# A nanobody against a halobacterial PD(D/E)XK endonuclease domain protein

The target is a PD(D/E)XK endonuclease domain-containing protein from Halobacteria: MGESHPKAQGQKSEAAVLHELVQRNLTVLEPFGDNERYDFVVEIDDSFQRFQVNTGRLENGRVQFETRSSGTLTRKVKKEGYEGDADYFAVYSPDLEETYVVSVAEAPETTMGLRVEETEKSSPNINWAEDYHIDTWREEVA

The starting nanobody, numbered sequentially along its chain: QVQLVESGGGLVQPGRSLRLSCAASGYTIIGNKMAWYRQAPGKQRELVASISSVGRADYADSVKGRFTISRDNGKNTVYLQMNSLKPEDTAVYYCNVINSKYWGQGTQVTVSS

The two are predicted to dock like this:
């Protein structure tokens, strides 16, 4: 049927992120099996950082993505955030064909939006997408 | 363990200045958006200022033009320069990674004639 199957988009997002990481000459490791809450490990200057890949959708001028696990977690655990399990989200936007990198430490426990459209008022609550672009992140951690 | 230690608060007269510091340990501020919050007695904690990993600063309307947030990644420290202080700025000030659960003990700022 159609190409809107969620598993297919998740695979495309992982492939897109892998492409962007490799294009920037980063060493990428994949965990054996699928028991981990991250998709890649990236070597950055002798350290290893765990990346969870999420798809971000453009909604109301923002790239919106989920910041909690994808729903196989039982409701016995009250919190589903990624702290302790991953270091970064790598967010692929199929709408924009852009990749963003967001520290897990600064993500809310449910969803986060990265604003791409200008607004009349700035505020400290706005997470500007350009500040999280993979090139911006690469420059900061280099 | 992650620790954020705020300092620089005190009692000052209206119109005066204070500079707050936030030293992080067990955690790097590099690559993270940092923020200052404040909480006055009986009020909810409010976001006052933020500074992105690349130095983009944004401010709440109530402090624009008076407060300046800055960061020194080499010292793993975030600052809040507070000028032209008003009694309404009286609060406990906290620094944090934006949207995170990491909280320090805060530093008291009291602006009183």
């Amino acid at each position: 049927m159609g190409e809107s199957h969620p598993k297919a988009q998740g695979q495309k997002s992982e492939a897109a992120v892998l492409h962007e990481l490799v294009q920037r000459n980063l060493t990428v490791l994949e965990p054996f099996g699928d028991n981990e809450r991250y998709d890649f490990v990236v070597e950055i200057d002798d350290s290893f950082q765990r990346f969870q890949v999420n798809t971000g959708r453009l909604e109301n001028g923002r790239v919106q993505f989920e910041t909690r696990s994808s729903g196989t977690l039982t409701r016995k655990v009250k919190k589903e955030g990624y702290e302790g399990d991953a270091d970064y989200f790598a967010v692929y936007s199929p709408d924009l064909e852009e990749t963003y990198v967001v520290s897990v430490a600064e993500a809310p426990e449910t969803t986060m939006g990265l604003r791409v459209e200008e607004t009349e008022k700035s505020s400290p609550n706005i997470n500007w997408a350009e500040d999280y672009h993979i090139d911006t992140w690469r420059e900061e951690v280099a | 363990q992650v620790q954020l230690v705020e300092s620089g608060g005190g009692l000052v007269q209206p119109g005066r200045s204070l500079r707050l510091s936030c030293a992080a340990s067990g955690y790097t501020i590099i690559g993270n958006k940092m923020a200052w919050y404040r909480q006055a007695p009986g009020k909810q904690r409010e976001l006052v200022a933020s500074i992105s990993s690349v130095g983009r600063a944004d401010y709440a309307d109530s402090v624009k033009g008076r407060f300046t947030i800055s960061r020194d990644n080499g010292k793993n420290t975030v600052y809040l320069q507070m000028n032209s202080l008003k009694p309404e700025d009286t609060a406990v000030y906290y620094c944090n990674v934006i949207n995170s659960k990491y909280w320090g003990q805060g530093t008291q700022v009291t602006v009183s004639s």

Every structure and binding outcome here is predicted by computation, and none has been measured.

## CDR2 and CDR3 at the target's acidic residues

Round 1 combines R56V in CDR2 with I98K in CDR3, and the variant is much less likely to bind, by the model. In the starting design, the binder's Arg56 forms salt bridges with the target's Glu130 and Asp131 and lies against its Trp128, while Ile98 rests on the target's Glu106. The variant cannot be placed reliably. Valine has neither arginine's charge nor its reach, a plausible cause, though Lys98 may share the blame.

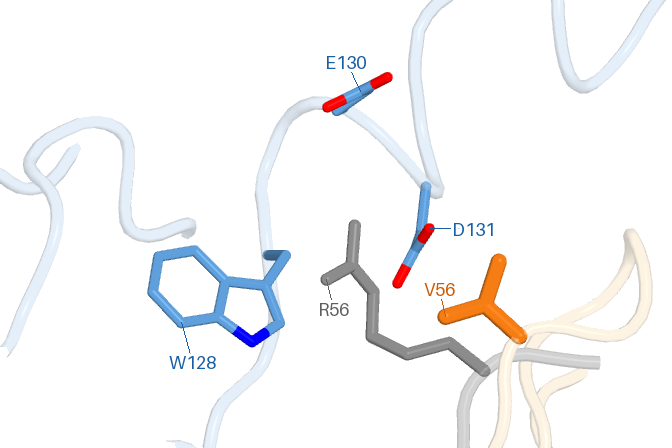
R56V beside the target's Trp128, Glu130 and Asp131, with the old side chain gray, the new one orange and target residues blue. The close-ups each come from a single predicted structure, whose polar contacts are dashed; some don't hold up in repeat predictions, and the text doesn't count them.

## CDR1 and the helix around the target's Trp137

Round 2 tries G31T, which comes out ahead in the prediction and becomes the best design so far. The binder's Gly31 only grazes the target's Glu140. Threonine offers both a hydroxyl and a methyl group, and it hydrogen-bonds to the target's Tyr88 while leaning on Trp137. Filling this gap probably explains the gain, along with new contacts from the binder's Tyr27, Asn99 and Tyr102.

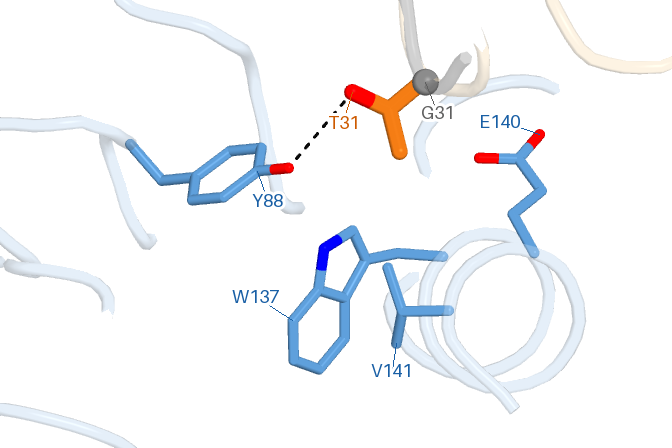
G31T with the target's Tyr88, Trp137, Glu140 and Val141.

In round 3, I30R leaves the prediction about level, so it is not kept. The binder's Ile30 hardly reaches the target, whereas arginine forms a salt bridge with the target's Asp45 and contacts its Val141. Meanwhile, the binder's Lys33 loses a hydrogen bond to the target's Asn127. An attractive new salt bridge need not improve the whole interface.

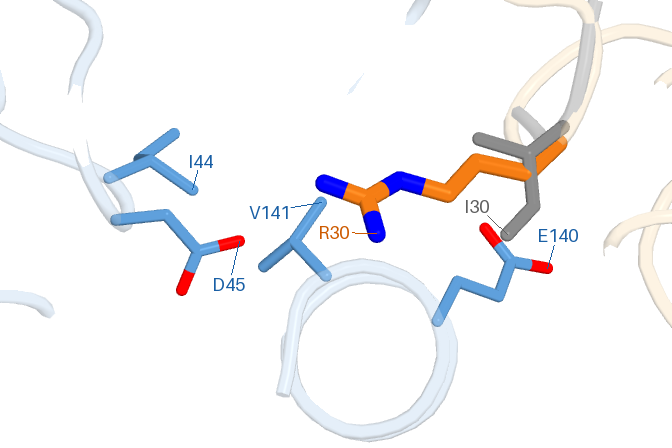
I30R with the target's Ile44, Asp45, Glu140 and Val141.

## Polar contacts of CDR2 and CDR3

Round 4 pairs S53F with K101H, for a large predicted loss. The binder's Ser53 had hydrogen-bonded to the target's Glu140, and its Lys101 had formed a salt bridge with the target's Glu83. Phenylalanine has no hydroxyl and histidine is mostly uncharged, so either edit could account for the lack of a convincing complex.

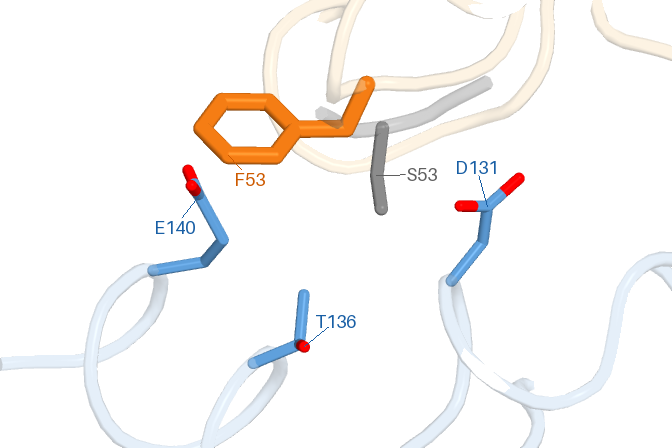
S53F with the target's Asp131, Thr136 and Glu140.

With D58N alone, round 5 is expected to be a far weaker binder. Asp58, in CDR2, hydrogen-bonds to the target's Ser122 and sits against Ser123 and Pro124 in the same loop. Asparagine is nearly the same shape, yet the model finds no dependable binding position. This suggests that the carboxylate's charge or its way of accepting hydrogen bonds matters here.

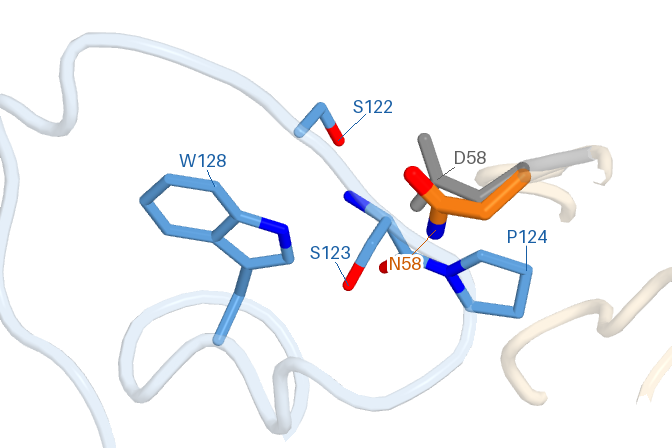
D58N, laid onto the earlier design's pose, with the target's Ser122, Ser123, Pro124 and Trp128.

Round 6 makes Y59F and N99K, and falls far behind in the prediction. The binder's Tyr59 only brushes the target's Pro124, but Asn99 lies against the target's Glu106 and hydrogen-bonds to its backbone. The variant has no reliable placement. Losing the compact amide is the more obvious suspect, although the edits are not separated.

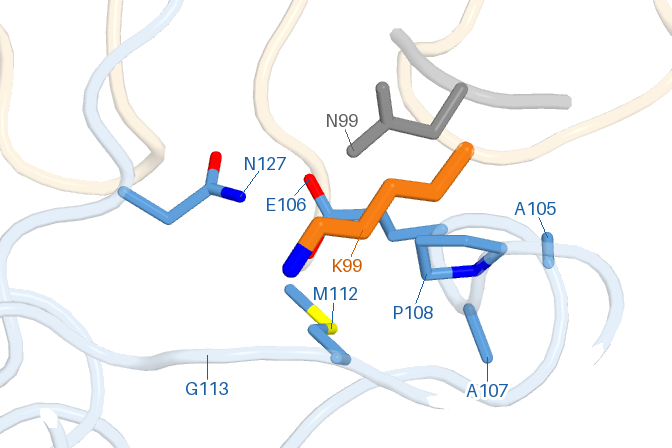
N99K, laid onto the earlier design's pose, with the target's Ala105 to Pro108, Met112 and Asn127.

Round 7 brings R56Y and N99F, and is greatly inferior by the score. Aromatic rings replace the binder side chains that bonded to the target's Glu130 and Asp131 and to the backbone of its Glu106. Again no trustworthy complex emerges. Both replacements for Arg56 remove its positive charge, which fits a need for it, but each comes with a second edit.

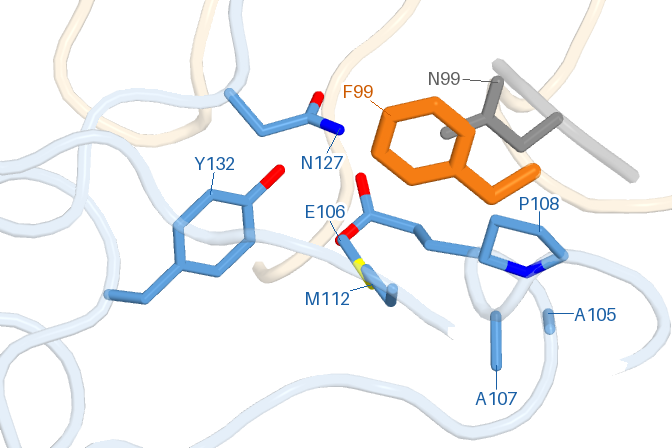
N99F, laid onto the earlier design's pose, with the target's Ala105 to Pro108, Met112, Asn127 and Tyr132.

## CDR1 between the target's Ser103 and Glu140

Round 8 joins I30R to N32L, giving a predicted gain, and both edits enter the best design so far. The binder's Arg30 now hydrogen-bonds to the backbone of the target's Glu140. Leu32 gives up asparagine's hydrogen bond to the target's Ser103 and only skims Ser103, Ala105 and Glu106. The binder's Val97 settles against those last two, while Tyr27 and Thr31 lose hydrogen bonds. Since I30R alone was neutral, Leu32 appears to make the difference, alone or together with Arg30. Its slight contacts do not explain how.

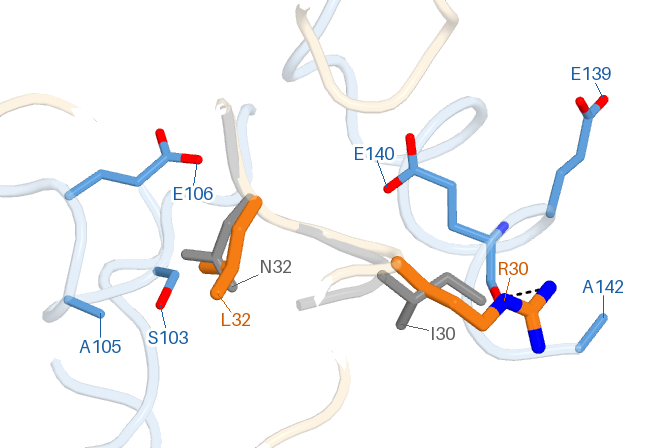
N32L and I30R with the target's Ser103, Ala105, Glu106, Glu139, Glu140 and Ala142.

## The tip of CDR2 and the target's Asp131

In round 9, S53F with V54L is far less likely to bind, by the model. The binder's Phe53 spreads over the target's Thr136, Trp137 and Glu140, replacing serine's hydrogen bond to Glu140. Leu54 contacts the target's Thr136 where valine had met Asp131, and the binder's Ser52 loses its hydrogen bond to Asp131. The added bulk seems to pull the loop off that aspartate.

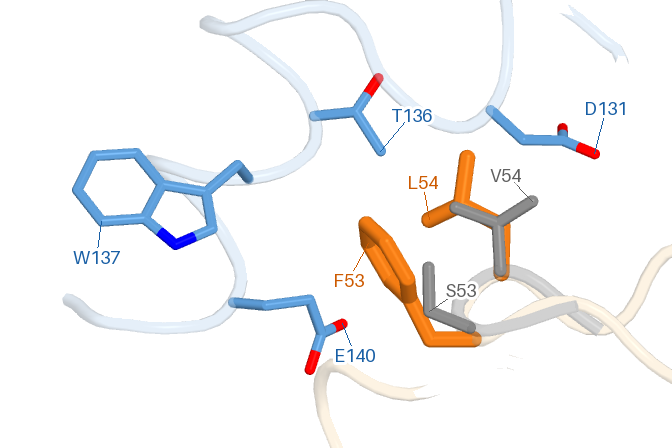
S53F and V54L with the target's Asp131, Thr136, Trp137 and Glu140.

S53N and I98V, in round 10, produce a steep predicted loss. The binder's Asn53 keeps the hydrogen bond to the target's Glu140 and adds one to the backbone of Asp131, but neighbouring Ser52 no longer nestles against Asp131. The shorter Val98 scarcely reaches the target's Glu106, and Val97 leaves the target's Ala105. Looser packing may outweigh the extra hydrogen bonding, though neither edit can be singled out.

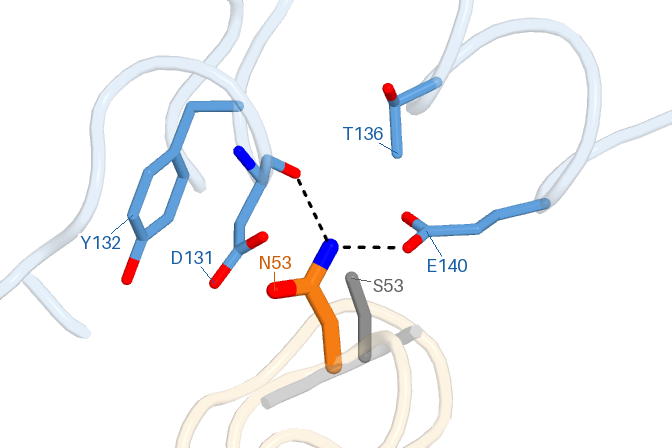
S53N with the target's Asp131, Tyr132, Thr136 and Glu140.

Round 11 tests S53P with V97N, which is expected to be a much weaker binder. Proline cannot donate serine's hydrogen bond and makes little contact with the target's Glu140. In CDR3, Asn97 trades valine's packing against the target's Ala105 and Glu106 for a hydrogen bond to the Ala105 backbone, and Ile98 comes away from Glu106. The exchange may be a poor one, or proline may distort CDR2.

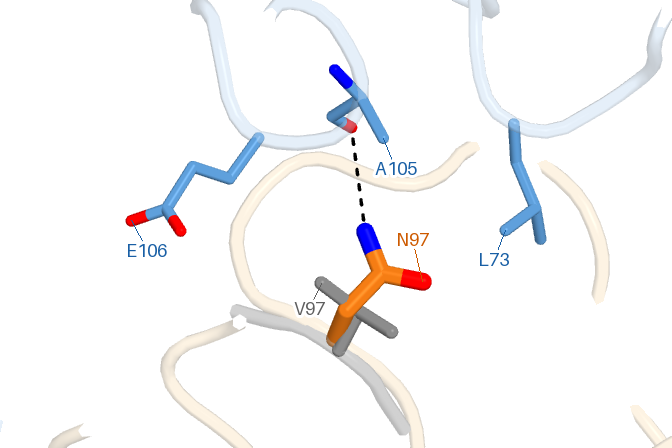
V97N with the target's Leu73, Ala105 and Glu106.

## The flanks of CDR2 and the target's Pro124 loop

Round 12 makes the single edit S50E and comes out behind in the prediction. The binder's Ser50 fits against the target's Pro124 and hydrogen-bonds to its backbone. Glutamate is longer and cannot donate to a backbone carbonyl, and it only brushes the target's Asn125 and Ile126. The binder's Lys33 also loses its bond to Pro124, and Leu47 its contact with Asn125, suggesting that this spot has little spare room.

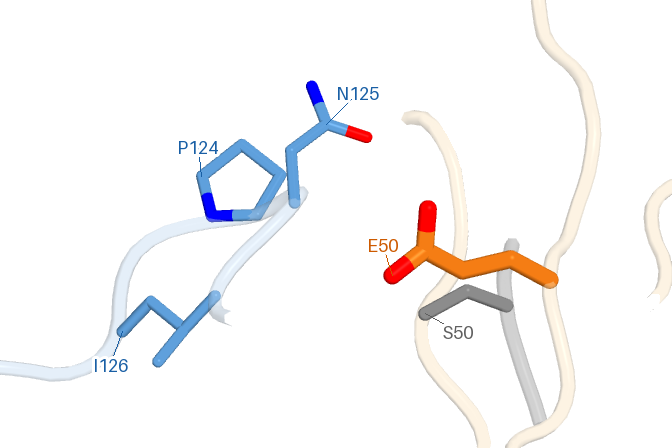
S50E with the target's Pro124, Asn125 and Ile126.

The edit in round 13 is S52N, which is far inferior by the score. The binder's Asn52 still hydrogen-bonds to the target's Asp131 but lacks serine's close packing there, and Val97 slips off the target's Ala105. A small side chain may be needed for a snug fit, though these modest changes do not fully explain so large a drop.

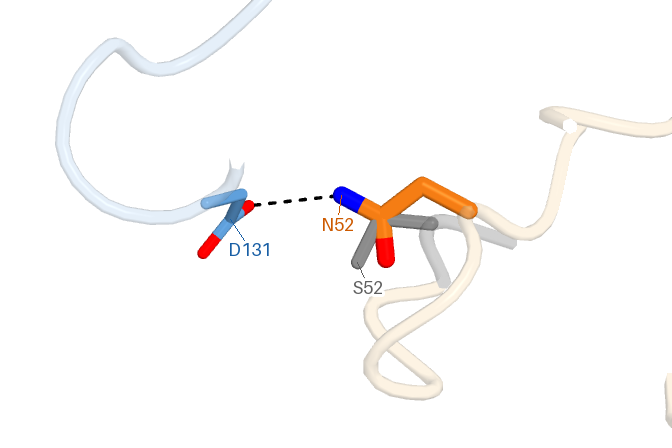
S52N with the target's Asp131.

Round 14 combines D58W with N99F, and the result is a predicted loss. The binder's Trp58 touches the target's Pro124 but gives up aspartate's contacts with Ser122 and Ser123, while Ser50 detaches from Pro124. Phe99 lies against the target's Glu106 and Pro108 without the backbone hydrogen bond. A complex is still modelled, so neither Asp58 nor Asn99 is strictly required, but the rings seem to be poor substitutes for their polar bonds.

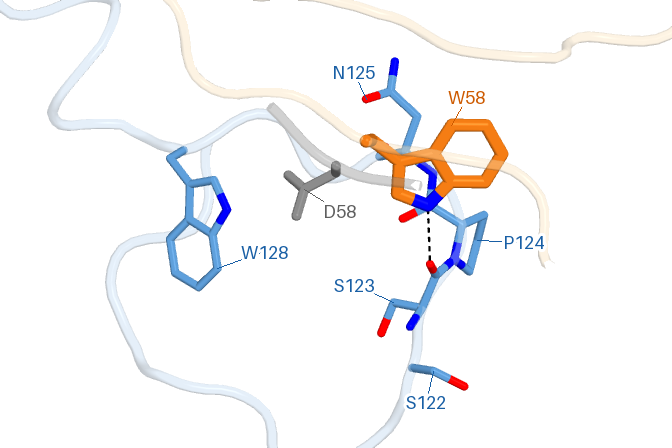
D58W with the target's Ser122 to Asn125 and Trp128.

## CDR3 and its partners in CDR2

In round 15, Y102M makes no appreciable difference to the prediction and is set aside. In the best design so far, the binder's Tyr102 only grazes the target's Glu83, and methionine makes no lasting contact. There was probably little to lose at this edge.

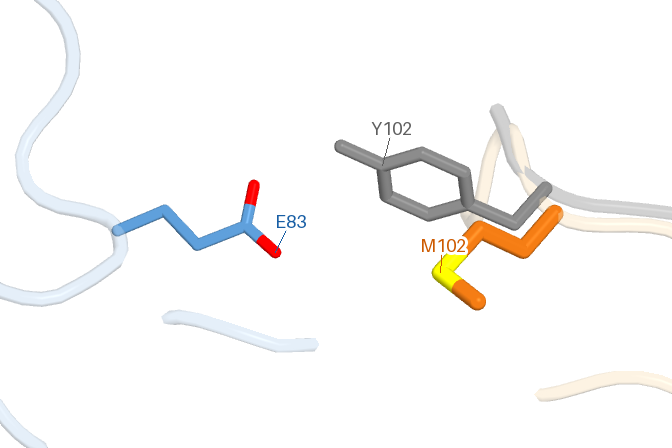
Y102M with the target's Glu83.

Round 16 pairs V54P with I98M, is superior by the score, and becomes the best design so far. The binder's Pro54 keeps valine's contact with the target's Asp131 and adds Thr136, and its ring may stiffen the CDR2 turn. Met98 trades isoleucine's packing on the target's Glu106 for light touches there and at Pro124 and Asn125. The binder's Thr31 and Tyr102 regain hydrogen bonds to the target's Tyr88 and Glu83, while Arg30 and Ser53 lose theirs to Glu140, which evidently are dispensable. Neither edit can be credited alone.

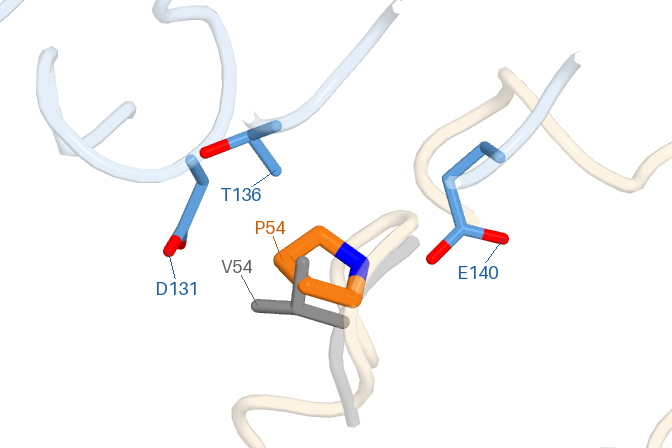
V54P with the target's Asp131, Thr136 and Glu140.

With S50N and M98E, round 17 is less likely to bind, by the model. The binder's Asn50 preserves serine's contacts with the target's Pro124. However, Lys33 again loses its bond to Pro124 and Leu47 its contact with Asn125, as with Glu50, hinting at crowding. The binder's Glu98 only skims the target's Ala105 and Glu106, and its negative charge may also be unwelcome there.

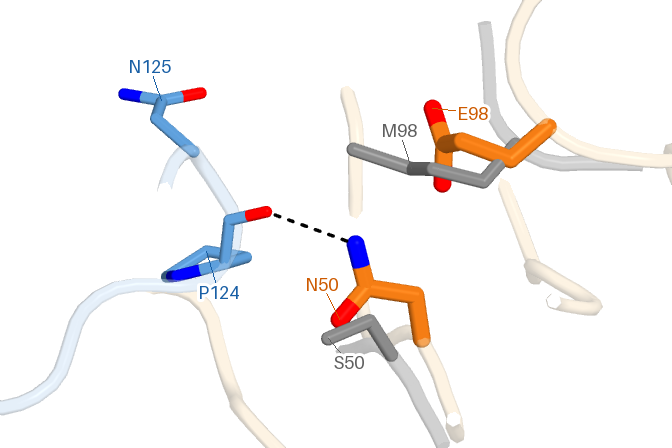
S50N and M98E with the target's Pro124 and Asn125.

## The whole interface

The best design overall comes from round 16 and carries I30R, G31T, N32L, V54P and I98M. It is expected to be a much stronger binder than the start, and its interface is modelled with confidence.

Its sequence is: QVQLVESGGGLVQPGRSLRLSCAASGYTIRTLKMAWYRQAPGKQRELVASISSPGRADYADSVKGRFTISRDNGKNTVYLQMNSLKPEDTAVYYCNVMNSKYWGQGTQVTVSS

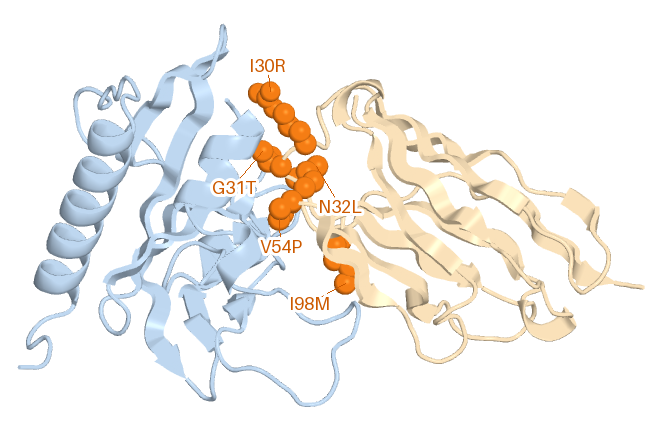
The final complex, with the target pale blue, the binder pale orange and side chains that differ from the start as orange spheres.

At the target's Glu130 and Asp131, the predictions favor a long, positive Arg56, a small Ser52 and a compact Pro54. Along the target's loop from Lys121 to Asn127, they favor a small hydrogen-bond donor at binder position 50 and aspartate at 58, supported by the untested Lys33, Leu47 and Asp61. In CDR1, they favor Thr31 against the target's Tyr88 and Trp137, with Arg30 and Leu32 as a pair. Around the target's Ala105 to Pro108, they lean toward nonpolar residues at binder positions 97 and 98 and asparagine at 99, although those positions were only changed alongside others. Position 102 appears more tolerant.

The predictions argue against enlarging the binder's Ser50 or Ser52, removing the charge of Arg56 or Asp58, and swapping polar contacts for aromatic bulk. Ser53 is also safest left alone, since every variant that changed it was predicted to be much weaker, though always with a second edit. On this target, the favored edits are those that leave the close fit of CDR2 against Pro124 and Asp131 intact.